Student: The target is mouse Lithostathine-2, with this sequence: QVAEEDFPLAEKDLPSAKINCPEGANAYGSYCYYLIEDRLTWGEADLFCQNMNAGHLVSILSQAESNFVASLVKESGTTASNVWTGLHDPKSNRRWHWSSGSLFLFKSWATGAPSTANRGYCVSLTSNTAYKKWKDENCEAQYSFVCKFRA

The starting design is a 68-residue minibinder: MKKSFIKYLLEEYEEFFKKYPKAKKSKKAKEFLEYLKNGGKYFGSKEMFKKFLELFKYYLYLRRKYEQ

Computed backbone of the complex, before any changes:
């Protein structure tokens, strides 16, 4: 009953055994992550994520978490050019805040971001950086997004 | 304000329907109201995420339709 299931990295051994994320959500560390392919504005997307337990648009607090989120988005097979994160500049003063309230220390700006000429106040992951780098965008743009929440 | 997000949405949604009673005639509007009254605790499957997303998008549609 076990021989065929003992090969390493089997997909049936996905992280659901470590924390209880809802079906369709991906576990990493102590959080669940869910890519929503429907396109919403930044504010609408964060509001949607807030319906989950301690949910917000994804905060990305380390290189390891950045790599995980990028893989999540890429492996979904999406063609989205941009995917919302929870990073925004609510006072338009280039002081960036995660909607979750997590401390803003880790940075992964794409070349030329944040823009000095065409300033955006909300932050997306871009497909041309394999979703690893950030670009400031118009908060009213409607993009796919990733929610980060606790089970 | 220290109320939970679901309680906040419920208050906003109920005020919206007081102002625009015709909006609550739709089945989707009633379903979203019921979801909010139950504290928003229906997440357990991919189908439930999709249903909630459809209801939430419909709520956004109603607000745009009636509040522009």
């Amino acid at each position: 009953q076990v021989a065929e299931e003992d090969f390493p990295l089997a997909e049936k051994d996905l992280p659901s055994a470590k924390i209880n994320c809802p079906e369709g959500a991906n576990a990493y560390g102590s959080y669940c992550y869910y890519l929503i392919e429907d396109r919403l504005t930044w504010g609408e997307a964060d509001l949607f994520c807030q319906n989950m337990n301690a949910g917000h648009l994804v905060s990305i607090l380390s290189q390891a978490e950045s790599n995980f989120v990028a893989s999540l988005v890429k492996e979904s097979g999406t063609t989205a050019s941009n995917v919302w994160t929870g990073l925004h500049d609510p006072k338009s003063n280039r002081r960036w805040h995660w909607s979750s309230g997590s401390l803003f220390l880790f940075k992964s700006w794409a070349t030329g971001a944040p823009s000095t000429a065409n300033r955006g106040y909300c932050v997306s992951l871009t497909s041309n950086t394999a979703y690893k780098k950030w670009k400031d965008e118009n908060c009213e743009a409607q993009y796919s997004f990733v929610c980060k929440f606790r089970a | 304000m220290k109320k939970s997000f679901i309680k906040y949405l419920l208050e906003e949604y109920e005020e919206f329907f007081k102002k625009y009673p015709k909006a609550k005639k739709s089945k989707k509007a009633k379903e979203f109201l019921e979801y909010l009254k139950n504290g928003g605790k229906y997440f357990g499957s991919k189908e439930m995420f999709k249903k909630f997303l459809e209801l939430f998008k419909y709520y956004l549609y109603l607000r745009r339709k009636y509040e522009q």

What does the site look like?

Tutor: It spans a target helix carrying Leu47, Phe48 and Asn51, strand residues such as Tyr34 and Phe145, and loops bearing Glu23, Asp38, Leu40 and Met52. The starting binder has no reliably predicted position on it. All structures and binding effects here are computed, and none is an experimental measurement.

Student: Take serine in place of Glu47, arginine in place of Leu60 and isoleucine in place of Leu62, all in binder helix 4. Does this variant retain less affinity?

Tutor: No, it is predicted to fare just as poorly. Neither design docks convincingly, so there are no contacts to interpret, and the start remains the current lead.

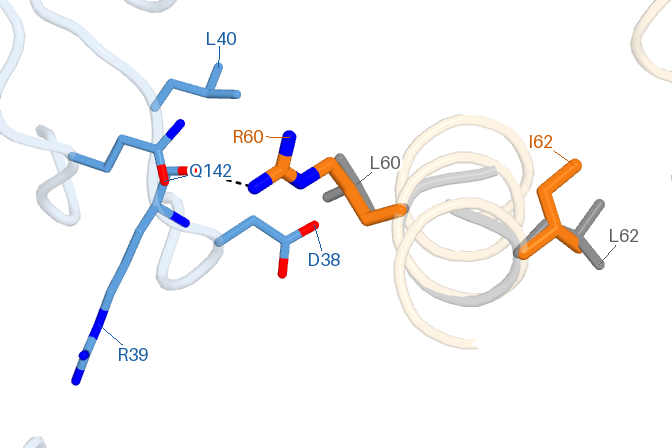
Arginine in place of Leu60 and isoleucine in place of Leu62, with the old binder overlaid on the new pose, old side chains gray, new ones orange, and target Asp38, Arg39, Leu40 and Gln142 blue. Here and below, any dashes link polar atoms that lie close in one sampled model; the discussion ignores those that don't recur across predictions.

Student: Does leucine in place of Phe5, in helix 1, weaken or strengthen binding?

Tutor: It greatly strengthens predicted binding, and this becomes the current lead. The binder now has a defined pose, though Leu5 only grazes target Gln50 and His56, which hardly explains so large a gain.

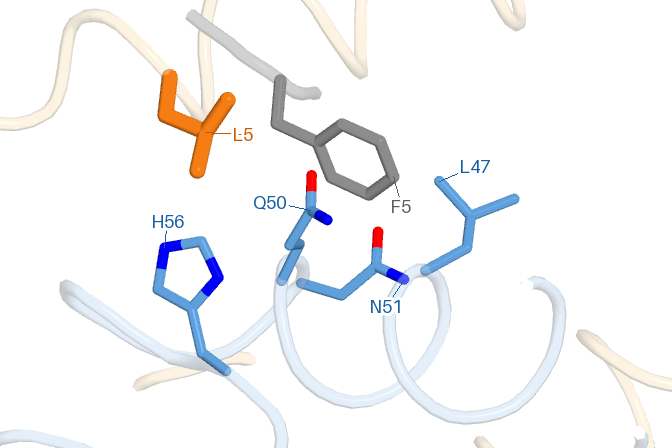
Leucine in place of Phe5, with target Leu47, Gln50, Asn51 and His56.

Student: Binder Tyr13 hydrogen-bonds to target Asn51, loop residue Tyr42 has no stable contact, and Phe52 rests against target Phe48 and Asn51. True or false: phenylalanine in place of Tyr13, aspartate in place of Tyr42 and tyrosine in place of Phe52 make a weaker binder.

Tutor: True, far weaker in the prediction, with no dependable pose. Removing one hydroxyl and adding another may upset the fit around target Asn51, but no substitution is tested alone.

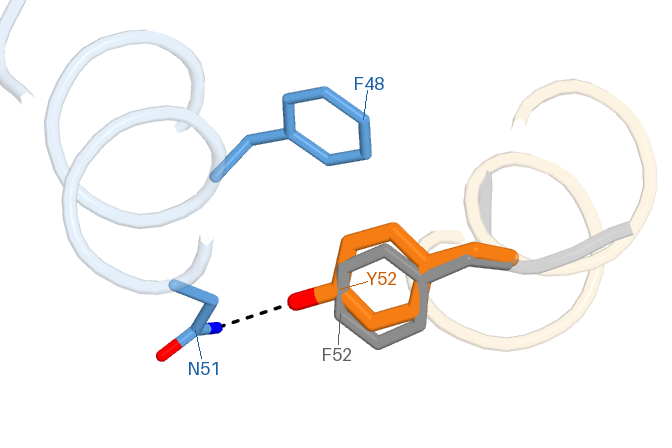
Tyrosine in place of Phe52, with target Phe48 and Asn51.

Student: Flanking Phe52 in helix 4, Phe49 meets target Tyr34 and Met52, while Phe56 meets target Leu47 and Phe48. Are tyrosine in place of Phe49, leucine in place of Phe52 and isoleucine in place of Phe56 gain-of-affinity substitutions?

Tutor: No, together they sharply reduce predicted affinity and leave the docking uncertain. Trading two rings for smaller side chains plausibly thins the packing around target Phe48.

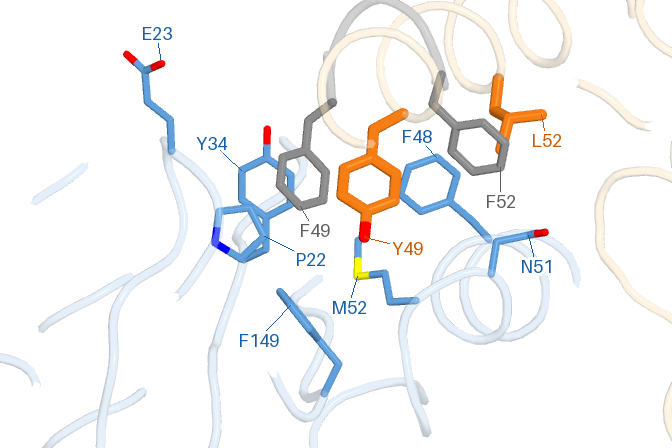
Tyrosine in place of Phe49 and leucine in place of Phe52, with target Tyr34, Phe48, Asn51 and Met52.

Student: Binder Ile6 leans on target Asn51, which Leu36 in helix 3 just brushes. Predict how lysine in place of Ile6, asparagine in place of Leu36 and tyrosine in place of Phe49 affect complex formation.

Tutor: It is predicted to be about unaffected, so the current lead stays. Lys6 and Asn36 skim target Asn51, while Tyr49 lies against target Tyr34, Ile36 and Phe48. Tolerance of Tyr49 here suggests that the previous loss owes more to positions 52 or 56.

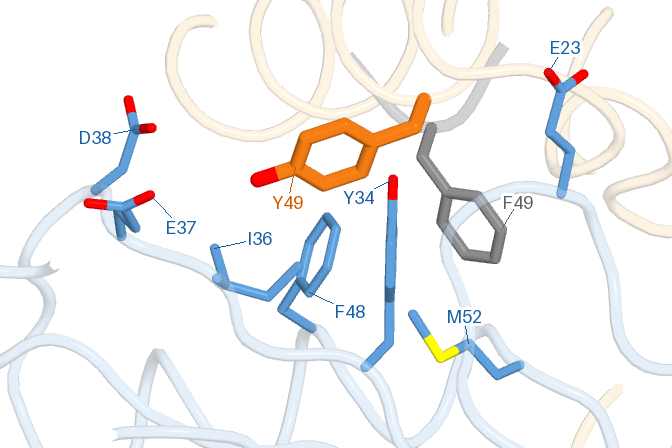
Tyrosine in place of Phe49, with target Tyr34, Ile36, Phe48 and Met52.

Student: In helix 4, Lys46 touches target Glu23 and Gly24, and Leu53 touches target Ile36, Asp38 and Phe48. Would I regret ordering histidine in place of Lys46, asparagine in place of Leu53 and phenylalanine in place of Tyr13?

Tutor: Probably; computed binding gets far worse, and no trustworthy pose remains. Polar asparagine may suit that largely hydrophobic patch badly, although the other substitutions could share the blame.

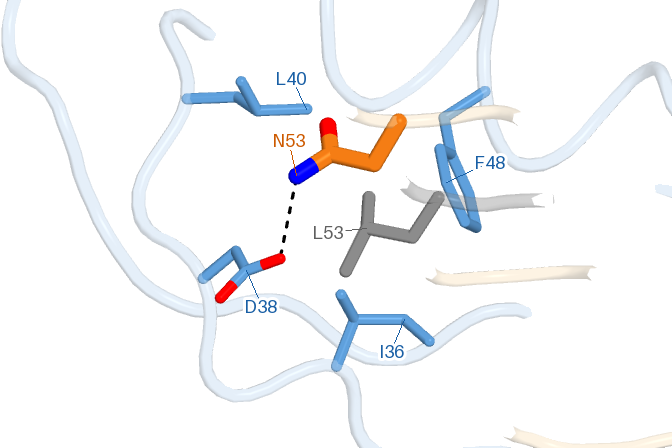
Asparagine in place of Leu53, with target Ile36, Asp38, Leu40 and Phe48.

Student: Binder loop residue Ser45 grazes target Glu23, and Leu60 contacts target Glu44. With methionine in place of Ser45, glycine in place of Phe56 and histidine in place of Leu60, is less affinity retained?

Tutor: Yes, the prediction is for less. The binder docks differently, with the Gly56 backbone hydrogen-bonding to target Asn51, His60 bonding to target Gln50, and Met45 making no lasting contact. These bonds apparently cannot make up for losing the ring against target Leu47 and Phe48, and glycine may also loosen the helix.

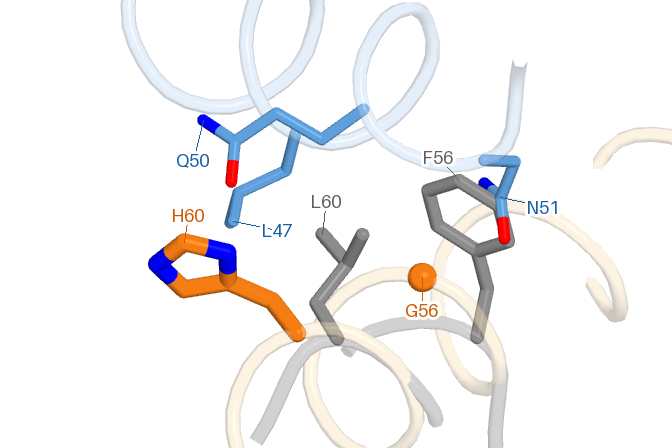
Glycine in place of Phe56 and histidine in place of Leu60, with the old binder overlaid on the new pose beside target Leu47, Gln50 and Asn51.

Student: Binder loop residue Gly44 has no consistent contact. Does isoleucine in place of Gly44, with tyrosine in place of Leu53 and methionine in place of Phe56, weaken or strengthen binding?

Tutor: It weakens modelled binding. In a different pose, Tyr53 hydrogen-bonds to the backbone of target Glu44 and touches target Leu47, Met56 meets target Phe48 and Asn51, and Ile44 stays unengaged. A ring at 53 may fit poorly where leucine sits, though that effect is not isolated.

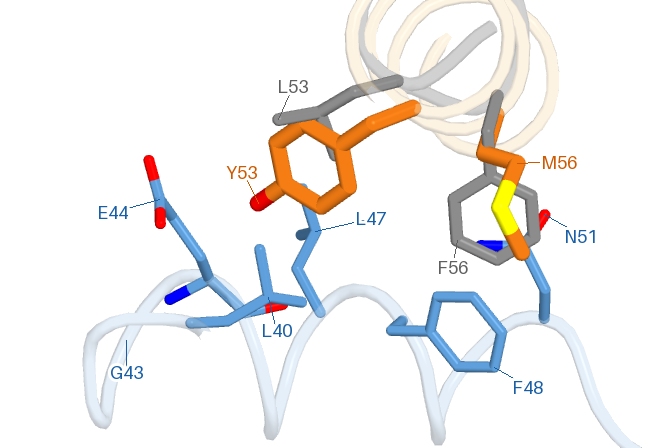
Tyrosine in place of Leu53 and methionine in place of Phe56, with the old binder overlaid on the new pose beside target Glu44, Leu47, Phe48 and Asn51.

Student: Phe32 in helix 3 lacks a regular target partner, loop residue Phe43 brushes target Pro22, and Phe49 still meets target Tyr34 and Met52. True or false: tyrosine in place of Phe32, asparagine in place of Phe43 and methionine in place of Phe49 make a weaker binder.

Tutor: False, it is predicted to be slightly stronger and becomes the current lead. Met49 keeps both partners and adds target Phe48, perhaps helped by its flexibility. The pose shifts, bringing binder Tyr8 onto target Asn51 and Phe56 onto target Leu40, while binder Leu9 loses its packing and Tyr13 its hydrogen bond. No single substitution can take the credit.

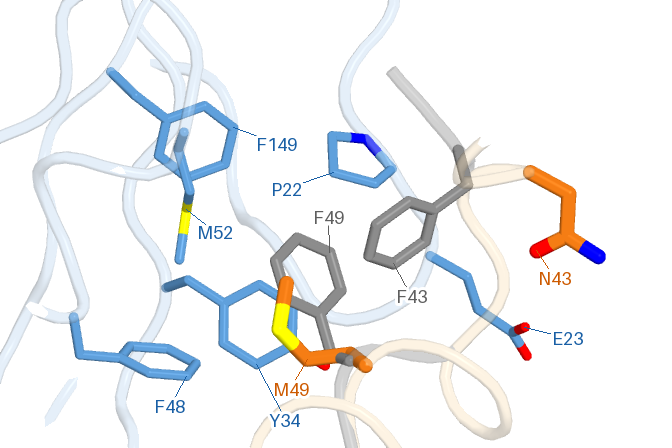
Methionine in place of Phe49 and asparagine in place of Phe43, with target Pro22, Tyr34, Phe48 and Met52.

Student: Binder Lys2, in a loop, has no stable contact, Leu5 now touches target Asn51, and Leu53 keeps its partners. Do phenylalanine in place of Lys2, phenylalanine in place of Leu5 and methionine in place of Leu53 gain affinity?

Tutor: Yes, predicted affinity improves slightly, and all three are carried forward. Phe2 finds no partner, but the restored Phe5 contacts target Phe48 and Asn51. Met53 gives up target Ile36 and spans target Asp38, Leu40, Phe48 and Phe145. Broader hydrophobic coverage may explain the gain, and the value of Phe5 seems to depend on the surrounding sequence.

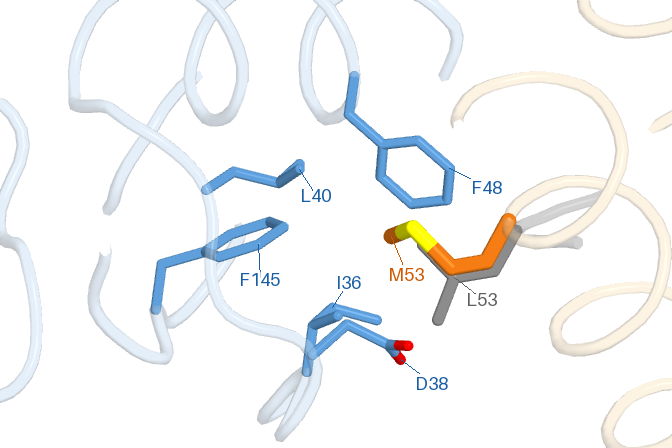
Methionine in place of Leu53, with target Ile36, Asp38, Leu40, Phe48 and Phe145.

Student: Lys57 in helix 4 forms a salt bridge with target Asp38, and Lys46 still lies along target Glu23 and Gly24. Predict complex formation with tyrosine in place of Phe5, histidine in place of Lys46 and leucine in place of Lys57.

Tutor: It is predicted to be strongly disfavoured, with no reliable placement. Losing positive charges beside acidic target residues is a likely cause, though the new hydroxyl at position 5 could contribute.

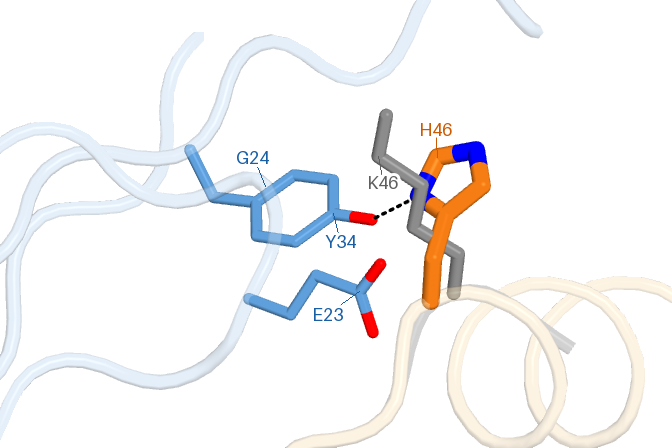
Histidine in place of Lys46, with target Glu23, Gly24 and Tyr34.

Student: Lys51 in helix 4 makes no sustained target contact. Would I regret ordering isoleucine in place of Lys51?

Tutor: Probably; binding is expected to worsen. Ile51 stays unengaged, yet binder Met1 leaves target Pro22, Met52 and Phe149, while Phe5 and Leu9 gain contacts with target Asn51, and Tyr42 with target Pro22. The effect seems indirect, and the contacts do not settle its cause.

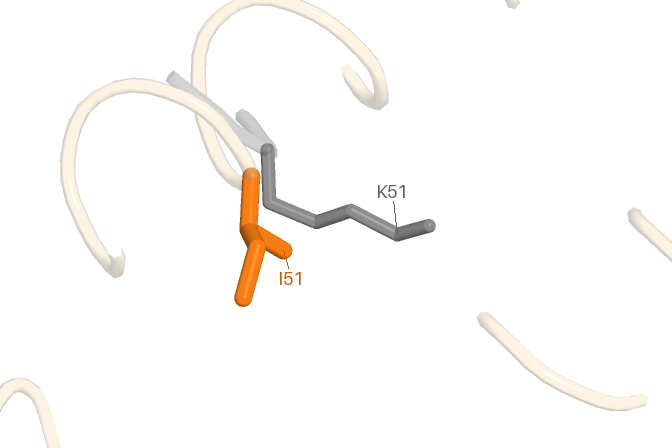
Isoleucine in place of Lys51, with no target residue near enough to draw.

Student: Binder Met49 lies against target Tyr34, Ile36, Phe48 and Met52, Met53 covers the adjoining patch, and Tyr32 has no partner. With arginine in place of Tyr32, lysine in place of Met49 and phenylalanine in place of Met53, is less affinity retained?

Tutor: Yes, far less by prediction, and the docking becomes uncertain. Burying a charge at 49 is probably costly, and a ring at 53 again accompanies a loss, although neither is tested alone.

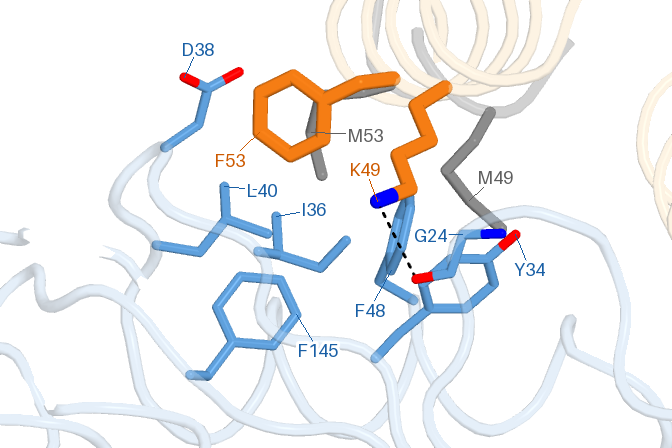
Phenylalanine in place of Met53 and lysine in place of Met49, with target Tyr34, Ile36, Leu40, Phe48 and Phe145.

Student: Binder Phe16, Lys22 and Asn38, in helices 1, 2 and 3, all lack stable target contacts. Do isoleucine in place of Phe16, glutamate in place of Lys22 and lysine in place of Asn38 weaken or strengthen binding?

Tutor: Together they greatly strengthen predicted binding, making this the current lead. None of the new residues engages the target. Binder Tyr42 replaces Met1 against target Pro22, and Met49 loses target Ile36, which does little to explain the gain. An effect on the binder's own fold is possible.

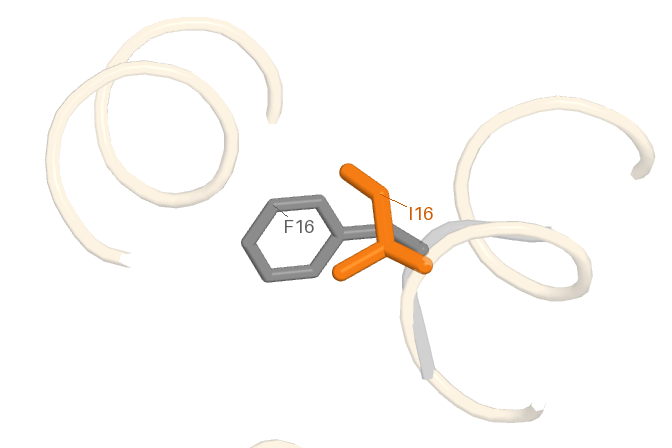
Isoleucine in place of Phe16, with no target residue near enough to draw.

Student: Binder Gly44 now shares a backbone hydrogen bond with target Glu23, while Leu33 and Glu54, in helices 3 and 4, have no steady partners. True or false: tyrosine in place of Leu33, proline in place of Gly44 and lysine in place of Glu54 make a weaker binder.

Tutor: True, predicted binding is far weaker. Tyr33 and Lys54 stay unengaged, Pro44 merely grazes target Glu23, and binder Lys46 loses its backbone bond and packing there, despite gains elsewhere by binder Met1, Ser4 and Met49. Proline lacks an amide hydrogen and restricts the backbone, so it plausibly disrupts this loop pairing.

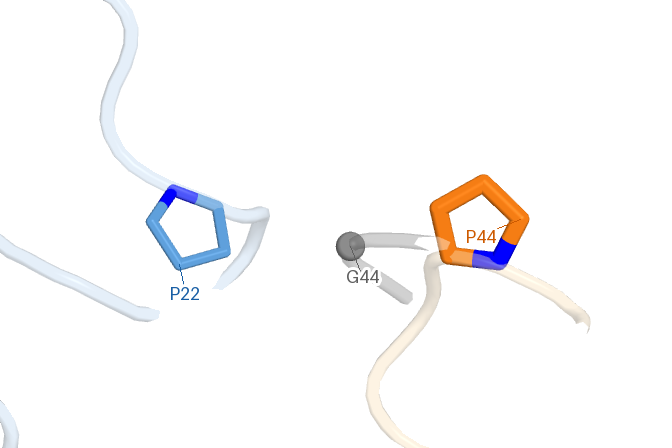
Proline in place of Gly44, with target Pro22.

Student: Glu11 in helix 1 has no lasting target contact. Is lysine in place of Glu11 a gain-of-affinity substitution?

Tutor: No, computed affinity is about unchanged, so it is not kept. Binder Met1 picks up target Pro22 and Ala151, but Lys11 remains outside the interface, probably explaining why the charge reversal matters little.

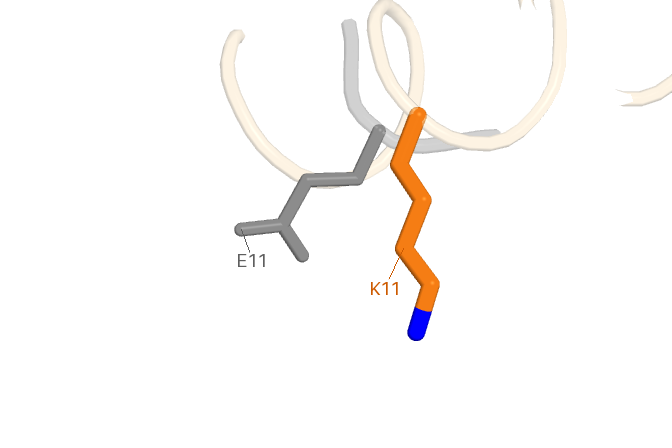
Lysine in place of Glu11, with no target residue near enough to draw.

Student: Which design is best overall?

Tutor: It is the variant that introduces Ile16, Glu22 and Lys38 and inherits Phe2, Tyr32, Asn43, Met49 and Met53. It has a confidently modelled interface and far better predicted binding than the start. Its sequence is: MFKSFIKYLLEEYEEIFKKYPEAKKSKKAKEYLEYLKKGGKYNGSKEMMKKFMELFKYYLYLRRKYEQ

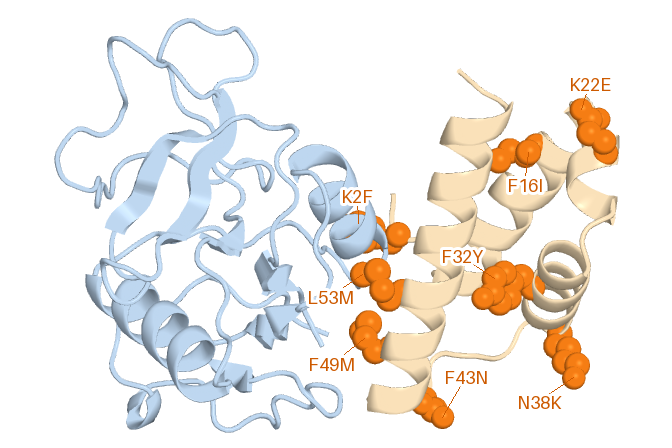
The whole final complex, with the target pale blue, the binder pale orange and side chains differing from the start as orange spheres.

Student: What does this target want from a binder?

Tutor: The predictions favour a hydrophobic face on helix 4 around target Phe48. Flexible methionines suit positions 49 and 53, reaching target Tyr34 and Met52 on one side and target Leu40 and Phe145 on the other, while aromatic Phe56 covers target Leu47 and Leu60 meets target Glu44. From helix 1, the rings of Phe5 and Tyr8 rest on target Asn51.

At the edges, they favour positively charged Lys57 against target Asp38, and Gly44 and Lys46 making backbone hydrogen bonds with target Glu23. They argue against proline at 44, charge at 49, asparagine or rings at 53, and replacing Phe52, Phe56 or those lysines, though these warnings come from combined substitutions. Positions outside the interface matter too, and the predictions favour keeping Lys51 and the combination of Ile16, Glu22 and Lys38.